The surface this binder covers spans two helices of an NAD(P)-dependent oxidoreductase from Actinomycetes, along with the strands beside them. Much of it is small or hydrophobic side chains, with charged residues scattered around the rim. The binder is an 88-residue miniprotein.

Target sequence: MPYGKEPIATYSDGVAVIVAAMRRHGVRRLVAVSSSALDPRPYPDAGFLFNRVLRPYVVKVLGRTTYDDMRRMERAIVASEVDWTIVRPGGLYDLPEATDYTLVEGRAEGRFTARADLAASLLRLLDDDRFVHRTVGVMTTVANPTVLQLIRREAFAKR

Starting binder: SKKRRKKFLKLIRKFLFAVLKAIKEVRKDDSLSDKEKKKKLRKKIEKVLVKYLRKAQQLGFGIVFVVPHTKRFVKIPKKLKKFAEDVN

Folding the sequences together gives this model.
């Protein structure tokens, strides 16, 4: 994820290009990845400090420009004439295979989503008309990383 | 910025071409039944998606993922190619 103080329009401008190409080629189905961080409601199992202090600080201060652009992307998708589904995963990490992940309309409880589970859910949603014009949550419920494991993995991946 | 948008759209095109390659490889495999081809293709596309999601994170993108209705592009790969070339 890009961090910084400069306004970001990558997601909103990119989606506009993609939707225009979809119209030119008669493509209707769009499954787009957003973030669970855009849901303002507290996460019950995360505790008071996480919900009232840490999460608001990360979302509104550290990640503000990125999440603001993601909100604009979501609004542009909703305003489009396409058959959209918006997927809001948690923090991404890797597992070797997909699991029995949670997929629900609206918000899924959890903190993390394995990339294998996200990939499987995207393919599942492409052929599922029940979720056209819906936002869905996708969360991995097993083998979640600890925060320390994520920090170590992220540091080595950037090498 | 315009440079980051170009990078993002290039990543999307690379993903779409990887999907196209997977479709063509599976269609050429005459040893597989139609049911086996569908299952193999789904597994191959899931792996392409994982790779794409990881690359996007390394480049600092959240991802707008555009996958047209899969049935149409699996049947007519030339249409997927034309769509992928138009994502600029």
């Amino acid at each position: 994820m890009p961090y910084g103080k400069e306004p970001i329009a990558t997601y909103s401008d990119g989606v506009a290009v993609i939707v225009a190409a979809m119209r030119r080629h008669g493509v209707r189905r769009l499954v787009a990845v957003s973030s669970s961080a855009l849901d303002p409601r507290p996460y019950p199992d995360a505790g008071f400090l996480f919900n009232r202090v840490l999460r608001p600080y990360v979302v509104k201060v550290l990640g503000r420009t990125t999440y603001d652009d993601m909100r604009r992307m979501e609004r542009a998708i909703v305003a489009s004439e396409v058959d959209w589904t918006i997927v809001r995963p948690g923090g991404l990490y890797d597992l070797p295979e997909a699991t029995d992940y949670t997929l629900v309309e609206g918000r899924a409880e959890g903190r993390f989503t394995a990339r294998a589970d996200l990939a499987a859910s995207l393919l599942r949603l492409l052929d599922d008309d029940r979720f056209v014009h819906r936002t869905v949550g996708v969360m991995t419920t097993v083998a979640n990383p600890t925060v320390l494991q994520l920090i170590r993995r992220e540091a080595f991946a950037k090498r | 910025s315009k440079k980051r948008r170009k990078k993002f759209l290039k990543l999307i095109r690379k993903f779409l071409f990887a999907v196209l390659k997977a479709i063509k490889e599976v269609r050429k495999d005459d040893s597989l039944s139609d049911k086996e081809k569908k299952k193999k293709l789904r597994k191959k596309i899931e792996k392409v998606l994982v790779k794409y999601l990881r690359k996007a994170q390394q480049l600092g993108f959240g991802i707008v993922f555009v996958v047209p209705h899969t049935k149409r592009f699996v049947k007519i790969p030339k249409k997927l190619k034309k769509f992928a070339e138009d994502v600029n």

All structures here are models, and every effect on binding is calculated rather than measured. Each candidate is compared with the parent sequence, meaning the best design up to that point. Substitutions always refer to the binder.

The first candidate combines R5E, F8L and L9G in the binder's first helix, and it is a poorer predicted binder. Arg5 rests against the target's Asp13, so glutamate brings two negative charges together. Leucine only grazes target Thr10 and Gly14, where Phe8 packs, and glycine gives up the hold of Leu9 on target Gly14, Val17 and Ile18. Each change could plausibly hurt, but their shares cannot be separated.

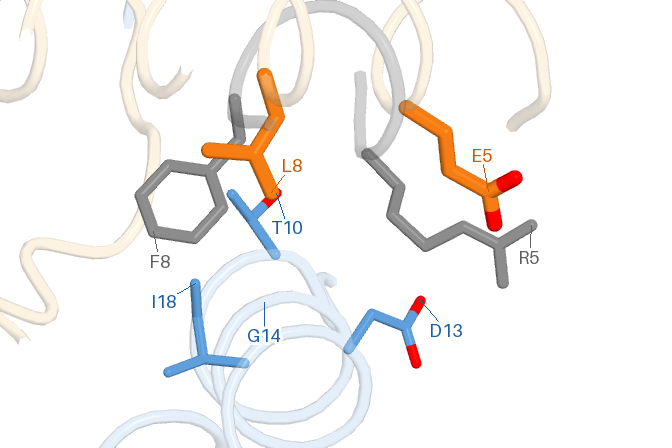
F8L and R5E beside target Thr10, Asp13, Gly14 and Ile18, with old side chains in gray, new ones in orange and target residues in blue. Throughout, dashed lines are the polar contacts of just the one model drawn; some don't hold up in repeat predictions, and the text doesn't count them.

With Q57W, F65I and F83H, the design is expected to be a much weaker binder. In the parent sequence, Gln57 hydrogen-bonds to target Arg115, Phe65 lightly brushes the target strand from Leu30 to Val33, and Phe83 packs against target Ala21, Met22 and Val27. The candidate cannot be placed reliably on the target, so there are no new contacts to read and no single substitution to blame.

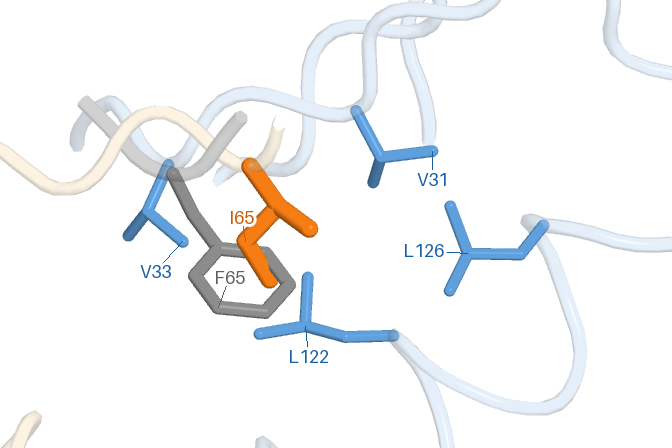
F65I with target Val31, Val33, Leu122 and Leu126.

Q57E on its own gives a poorer predicted binder. In the binder's second helix, the hydrogen bond from Gln57 to target Arg115 becomes a salt bridge. Binder Phe65 also gains a backbone hydrogen bond to target Val31, while binder Arg4 loses touch with target Pro2. These contacts do not readily explain the decline, and they show that adding a salt bridge is no guarantee of improvement.

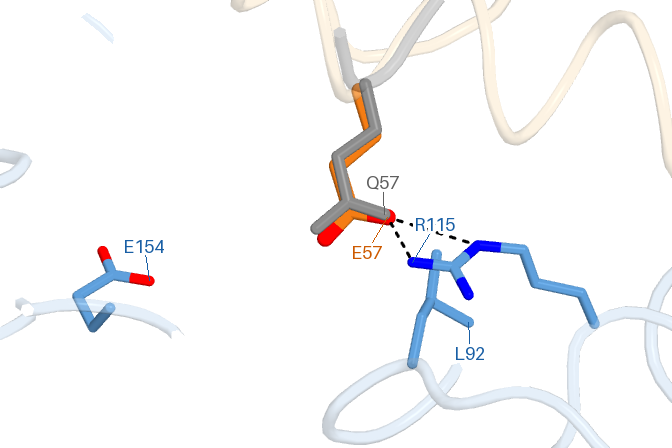
Q57E with target Leu92, Arg115 and Glu154.

D86K, in the binder's fourth helix, is expected to make a weaker binder. Asp86 forms a salt bridge with target Arg24, hydrogen-bonds to His25 and packs against Ala21 and His25. Lysine makes only glancing contact with Arg24 and His25. The likely problem is the charge reversal, which replaces an attraction to the arginine with a repulsion.

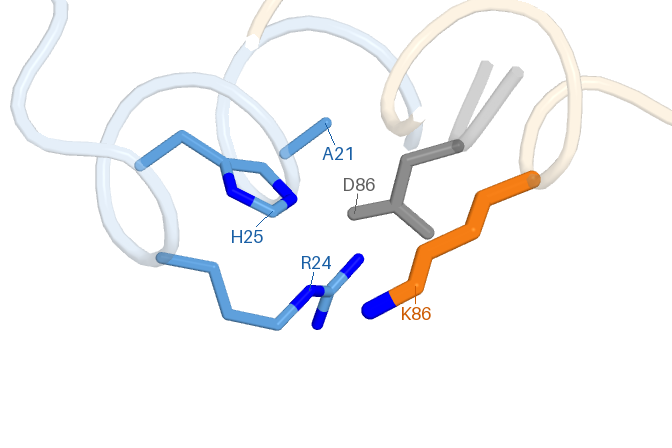
D86K with target Ala21, Arg24 and His25.

Next come Q57E, I63P and F65L together, and the result is a far better predicted binder. Glu57 again pairs with target Arg115. Ile63 only skims target Tyr11 and Val33, whereas proline in this loop packs against target Leu92. In place of the loosely engaged Phe65, leucine makes a backbone hydrogen bond to target Val33, and nearby binder Phe61 picks up target Tyr11.

Since Q57E alone is unfavorable, the gain presumably depends on one or both of the other substitutions. Proline restricts the backbone and leucine takes less room than phenylalanine, which may help the binder's strand settle alongside the target's. All three carry forward in the new parent sequence.

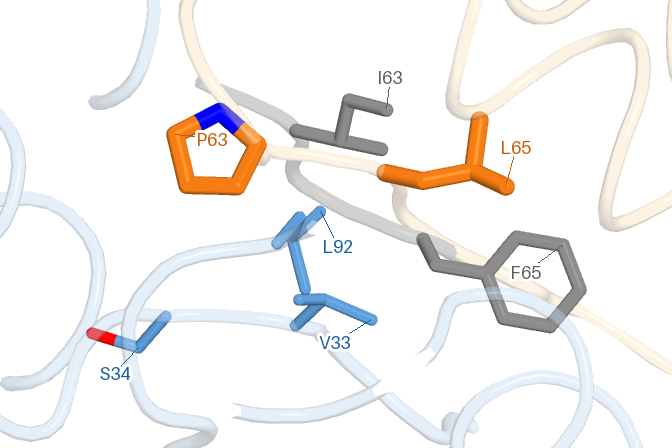
I63P and F65L with target Val33, Ser34 and Leu92, the old binder laid onto the new pose.

K79N leaves predicted binding about the same. Lys79, in the fourth helix, leans on target His25, and asparagine keeps that contact while adding a hydrogen bond to the histidine's backbone. Elsewhere, binder Arg42 gains a salt bridge with target Asp127. Such polar contacts may be worth little because water offers similar partners, and the parent sequence keeps its lysine.

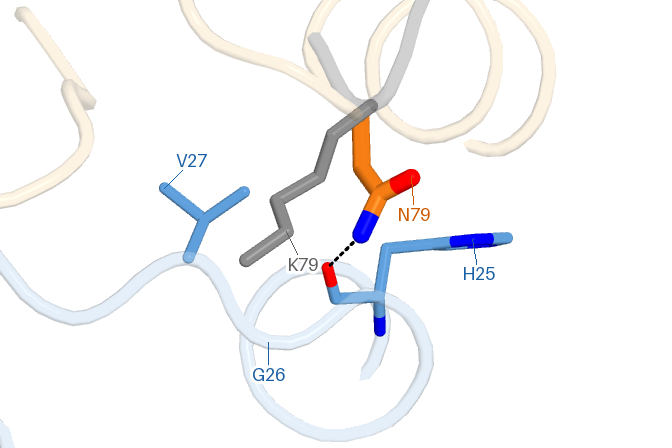
K79N with target His25, Gly26 and Val27.

The candidate carrying F73E is expected to be a weaker binder. Phe73, in the third helix, packs against target Leu123 and Leu126, while glutamate finds no stable partner on the target. Binder Lys79 gains a hydrogen bond to the backbone of target Gly26, but binder Glu46 loses contact with target Ala119. A charged side chain is probably a poor replacement for a nonpolar ring among leucines.

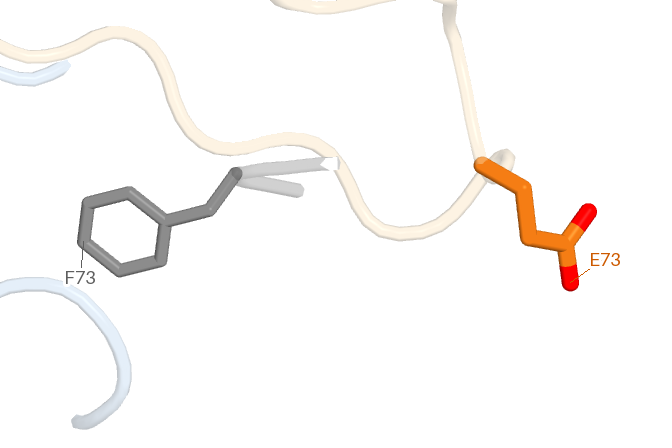
F73E, with the old binder laid onto the new pose and no target residue near enough to draw.

Combining V67Y, F73R and D86E produces a much poorer predicted binder. Val67, in the binder's strand, makes a backbone hydrogen bond to target Val31 and packs against Leu126. Tyrosine still reaches Leu126, but its backbone pairs with target Arg29 instead, and it packs there too. Arg73 loses the leucine contacts of Phe73, while Glu86 preserves the links of Asp86 to target Arg24 and His25.

The whole binder shifts, and its Phe8 leaves target Thr10 and Tyr11. Altered strand pairing and lost hydrophobic packing are both reasonable suspects, though this candidate isolates neither.

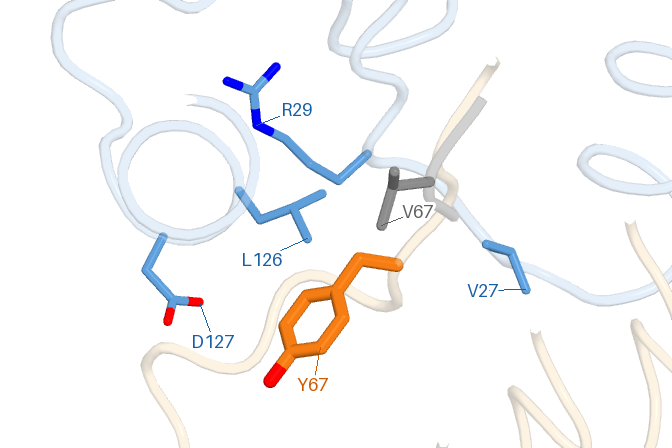
V67Y with target Val27, Arg29, Leu126 and Asp127, the old binder laid onto the new pose.

F83P is expected to make a far weaker binder. Phe83 reaches from the fourth helix to target Ala21, Met22, His25 and Val27, and with proline there the model finds no dependable binding position. Proline removes the large ring and lacks the backbone NH that a helix uses for hydrogen bonding, so both the packing and the helix may suffer.

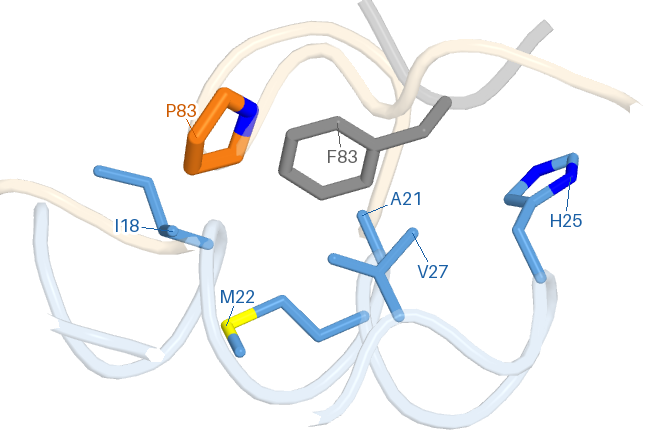
F83P with target Ile18, Ala21, Met22, His25 and Val27, the variant laid onto the earlier design's pose.

L9S yields a poorer predicted binder. Leu9 covers target Gly14, Val17 and Ile18, but serine just brushes Val17. Neighboring binder Phe8 also loses target Thr10 and Tyr11, although binder Arg4 gains a hydrogen bond to Thr10. Serine appears too short and polar for this hydrophobic patch, and the effect seems to spread along the helix.

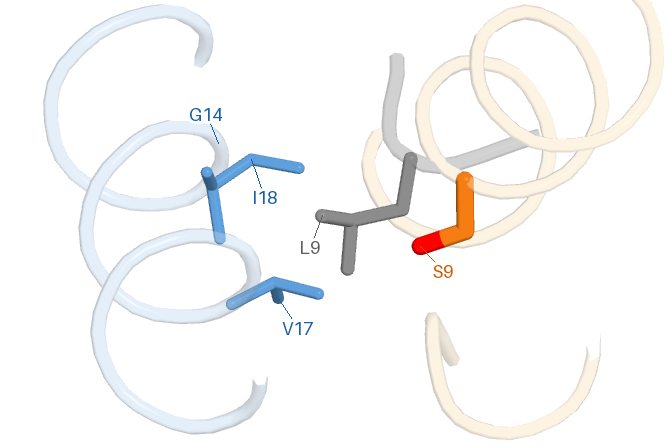
L9S with target Gly14, Val17 and Ile18.

With F83Y, the design is a much poorer predicted binder. Tyrosine adds just a hydroxyl group, yet of the target residues that Phe83 touches it keeps only Ala21, losing Met22, His25 and Val27. The binder shifts, and its Val64 comes away from target Met70. The site probably has little room for an extra polar atom, so even a substitution that looks conservative can disturb the fit.

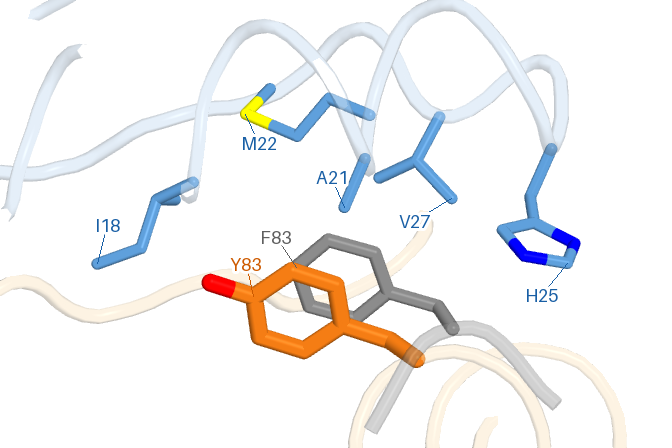
F83Y with target Ile18, Ala21, Met22, His25 and Val27.

Under F8I, the design is expected to be a weaker binder. Phe8 spans target Thr10, Tyr11 and Gly14, while isoleucine holds only Thr10. Binder Leu9 loses target Gly14 and Ile18 as well. Glycine leaves a hollow on a helix surface, and a broad ring may cover it better than a smaller branched side chain, which also fits the slight contact made by leucine earlier.

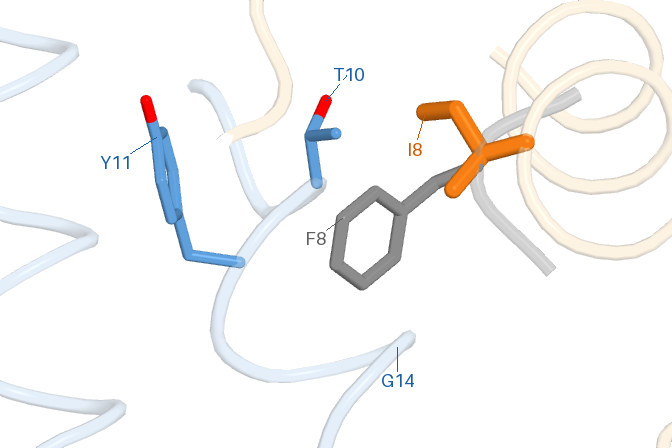
F8I with target Thr10, Tyr11 and Gly14.

The combination of L9K, E57A and F73Y is a far poorer predicted binder. Lysine trades the packing of Leu9 for a faint touch on target Val17. Alanine removes the Glu57 salt bridge to target Arg115, and binder Val50 and Arg54 stop packing against that arginine. Tyr73 makes no lasting target contact in place of those Phe73 has with Leu123 and Leu126. Several parts of the interface loosen at once, so the loss cannot be assigned to one substitution.

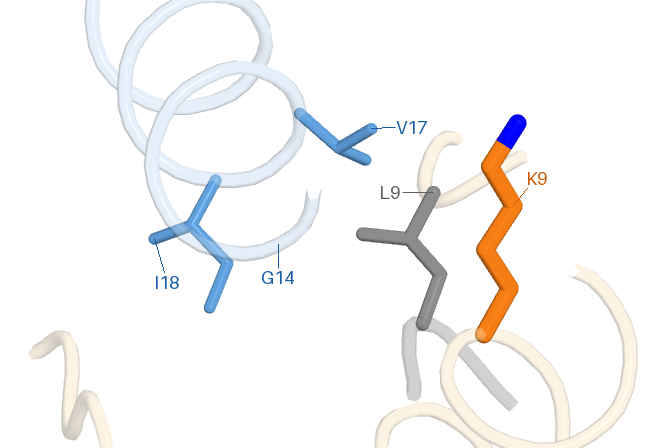
L9K with target Gly14, Val17 and Ile18.

K82E is expected to give a stronger binder. At this position in the fourth helix, lysine and glutamate alike hardly touch target His25, and the only new contact is a distant one, between binder Pro63 and target Met70. The local contacts do not explain the gain. One possibility is that a negative charge better suits the neighborhood of target Arg24, though no salt bridge appears. Glu82 joins the parent sequence.

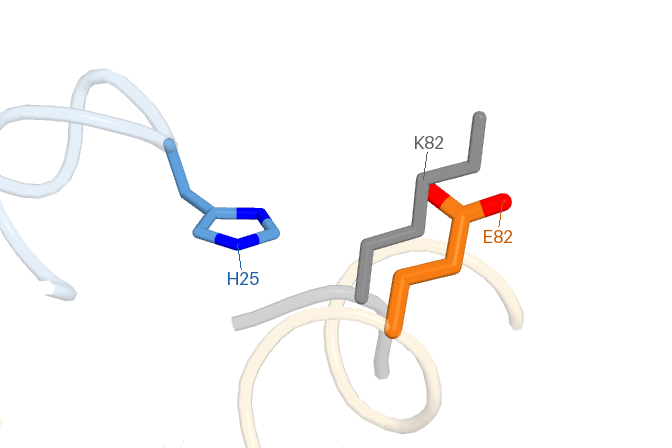
K82E with target His25.

L49A makes a much poorer predicted binder. From the second helix, Leu49 packs against target Ala119, Leu122 and Leu123, whereas alanine reaches only Ala119. Farther away, binder Pro68 loses target Leu30 and binder Phe83 loses target His25, although binder His69 gains packing on target Arg29. Shortening the leucine probably leaves a gap in a hydrophobic contact that helps seat the whole binder.

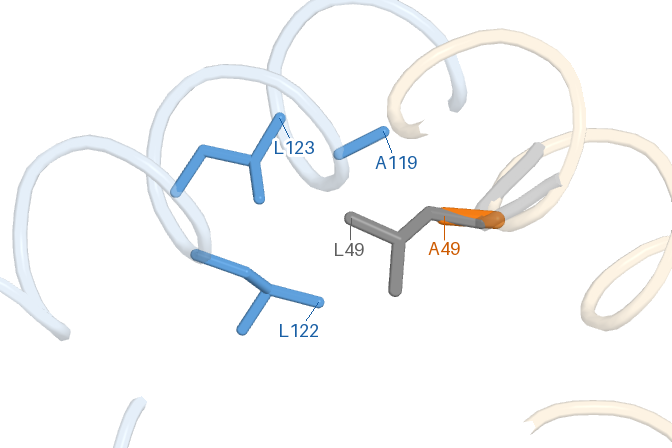
L49A with target Ala119, Leu122 and Leu123.

After H69V, predicted binding is essentially unchanged. His69, in the binder's strand, packs against target Leu126 and makes a backbone hydrogen bond to target Arg29. Valine keeps the packing but loses the hydrogen bond, and small contact changes elsewhere go in both directions. This position seems to tolerate either residue, and the parent sequence retains histidine.

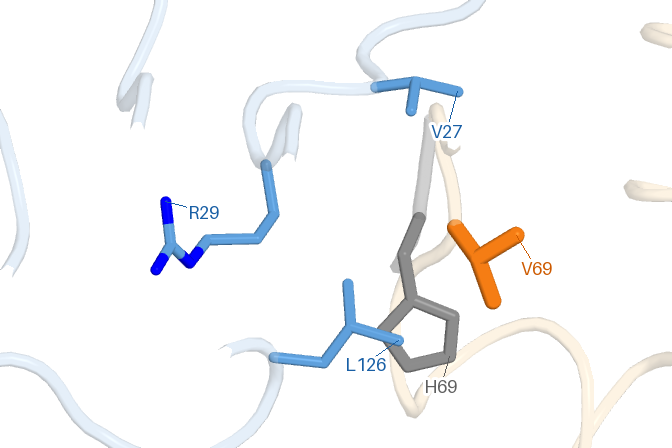
H69V with target Val27, Arg29 and Leu126.

The best design overall carries Q57E, I63P, F65L and K82E. It is a far better predicted binder than the starting sequence, and its interface is modelled with confidence.

Final binder: SKKRRKKFLKLIRKFLFAVLKAIKEVRKDDSLSDKEKKKKLRKKIEKVLVKYLRKAEQLGFGPVLVVPHTKRFVKIPKKLKEFAEDVN

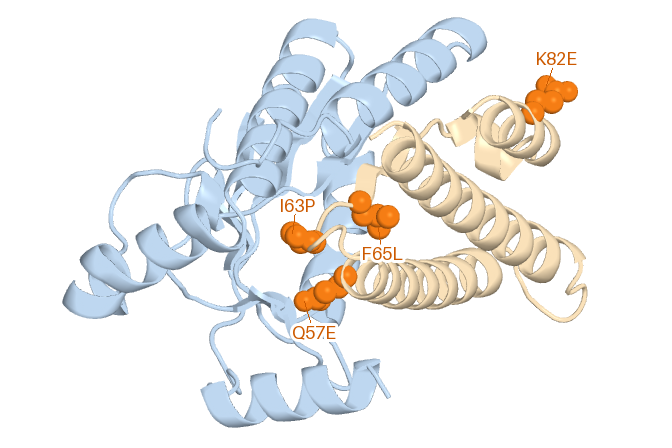
The whole final complex, with the target in pale blue, the binder in pale orange and the side chains that differ from the start as orange spheres.

Against this target, the predictions favor well-fitted hydrophobic side chains on both target helices. Binder Phe83 supplies a ring without a hydroxyl against target Ala21, Met22, His25 and Val27, and binder Leu49 has the length to reach target Leu122 and Leu123. Single substitutions at these two positions bring the largest predicted losses. Binder Phe8 and Leu9 add a broad ring and an aliphatic side chain over the target patch from Thr10 to Ile18. Phenylalanine is also preferred at binder position 73, although in the final model it lies against target Val27 rather than the leucines.

The predictions further favor a binder strand whose backbone pairs with target Val31 and Val33, with Pro63, Leu65 and Glu57 taken as a set and Val67 retained. Near target Arg24 and His25, they prefer acidic residues to lysine at binder positions 82 and 86, while positions 69 and 79 allow some freedom. The changes to avoid are shrinking the hydrophobic anchors, making them polar or charged, and putting proline at position 83. An extra hydrogen bond or salt bridge is not, by itself, a reason to expect stronger binding.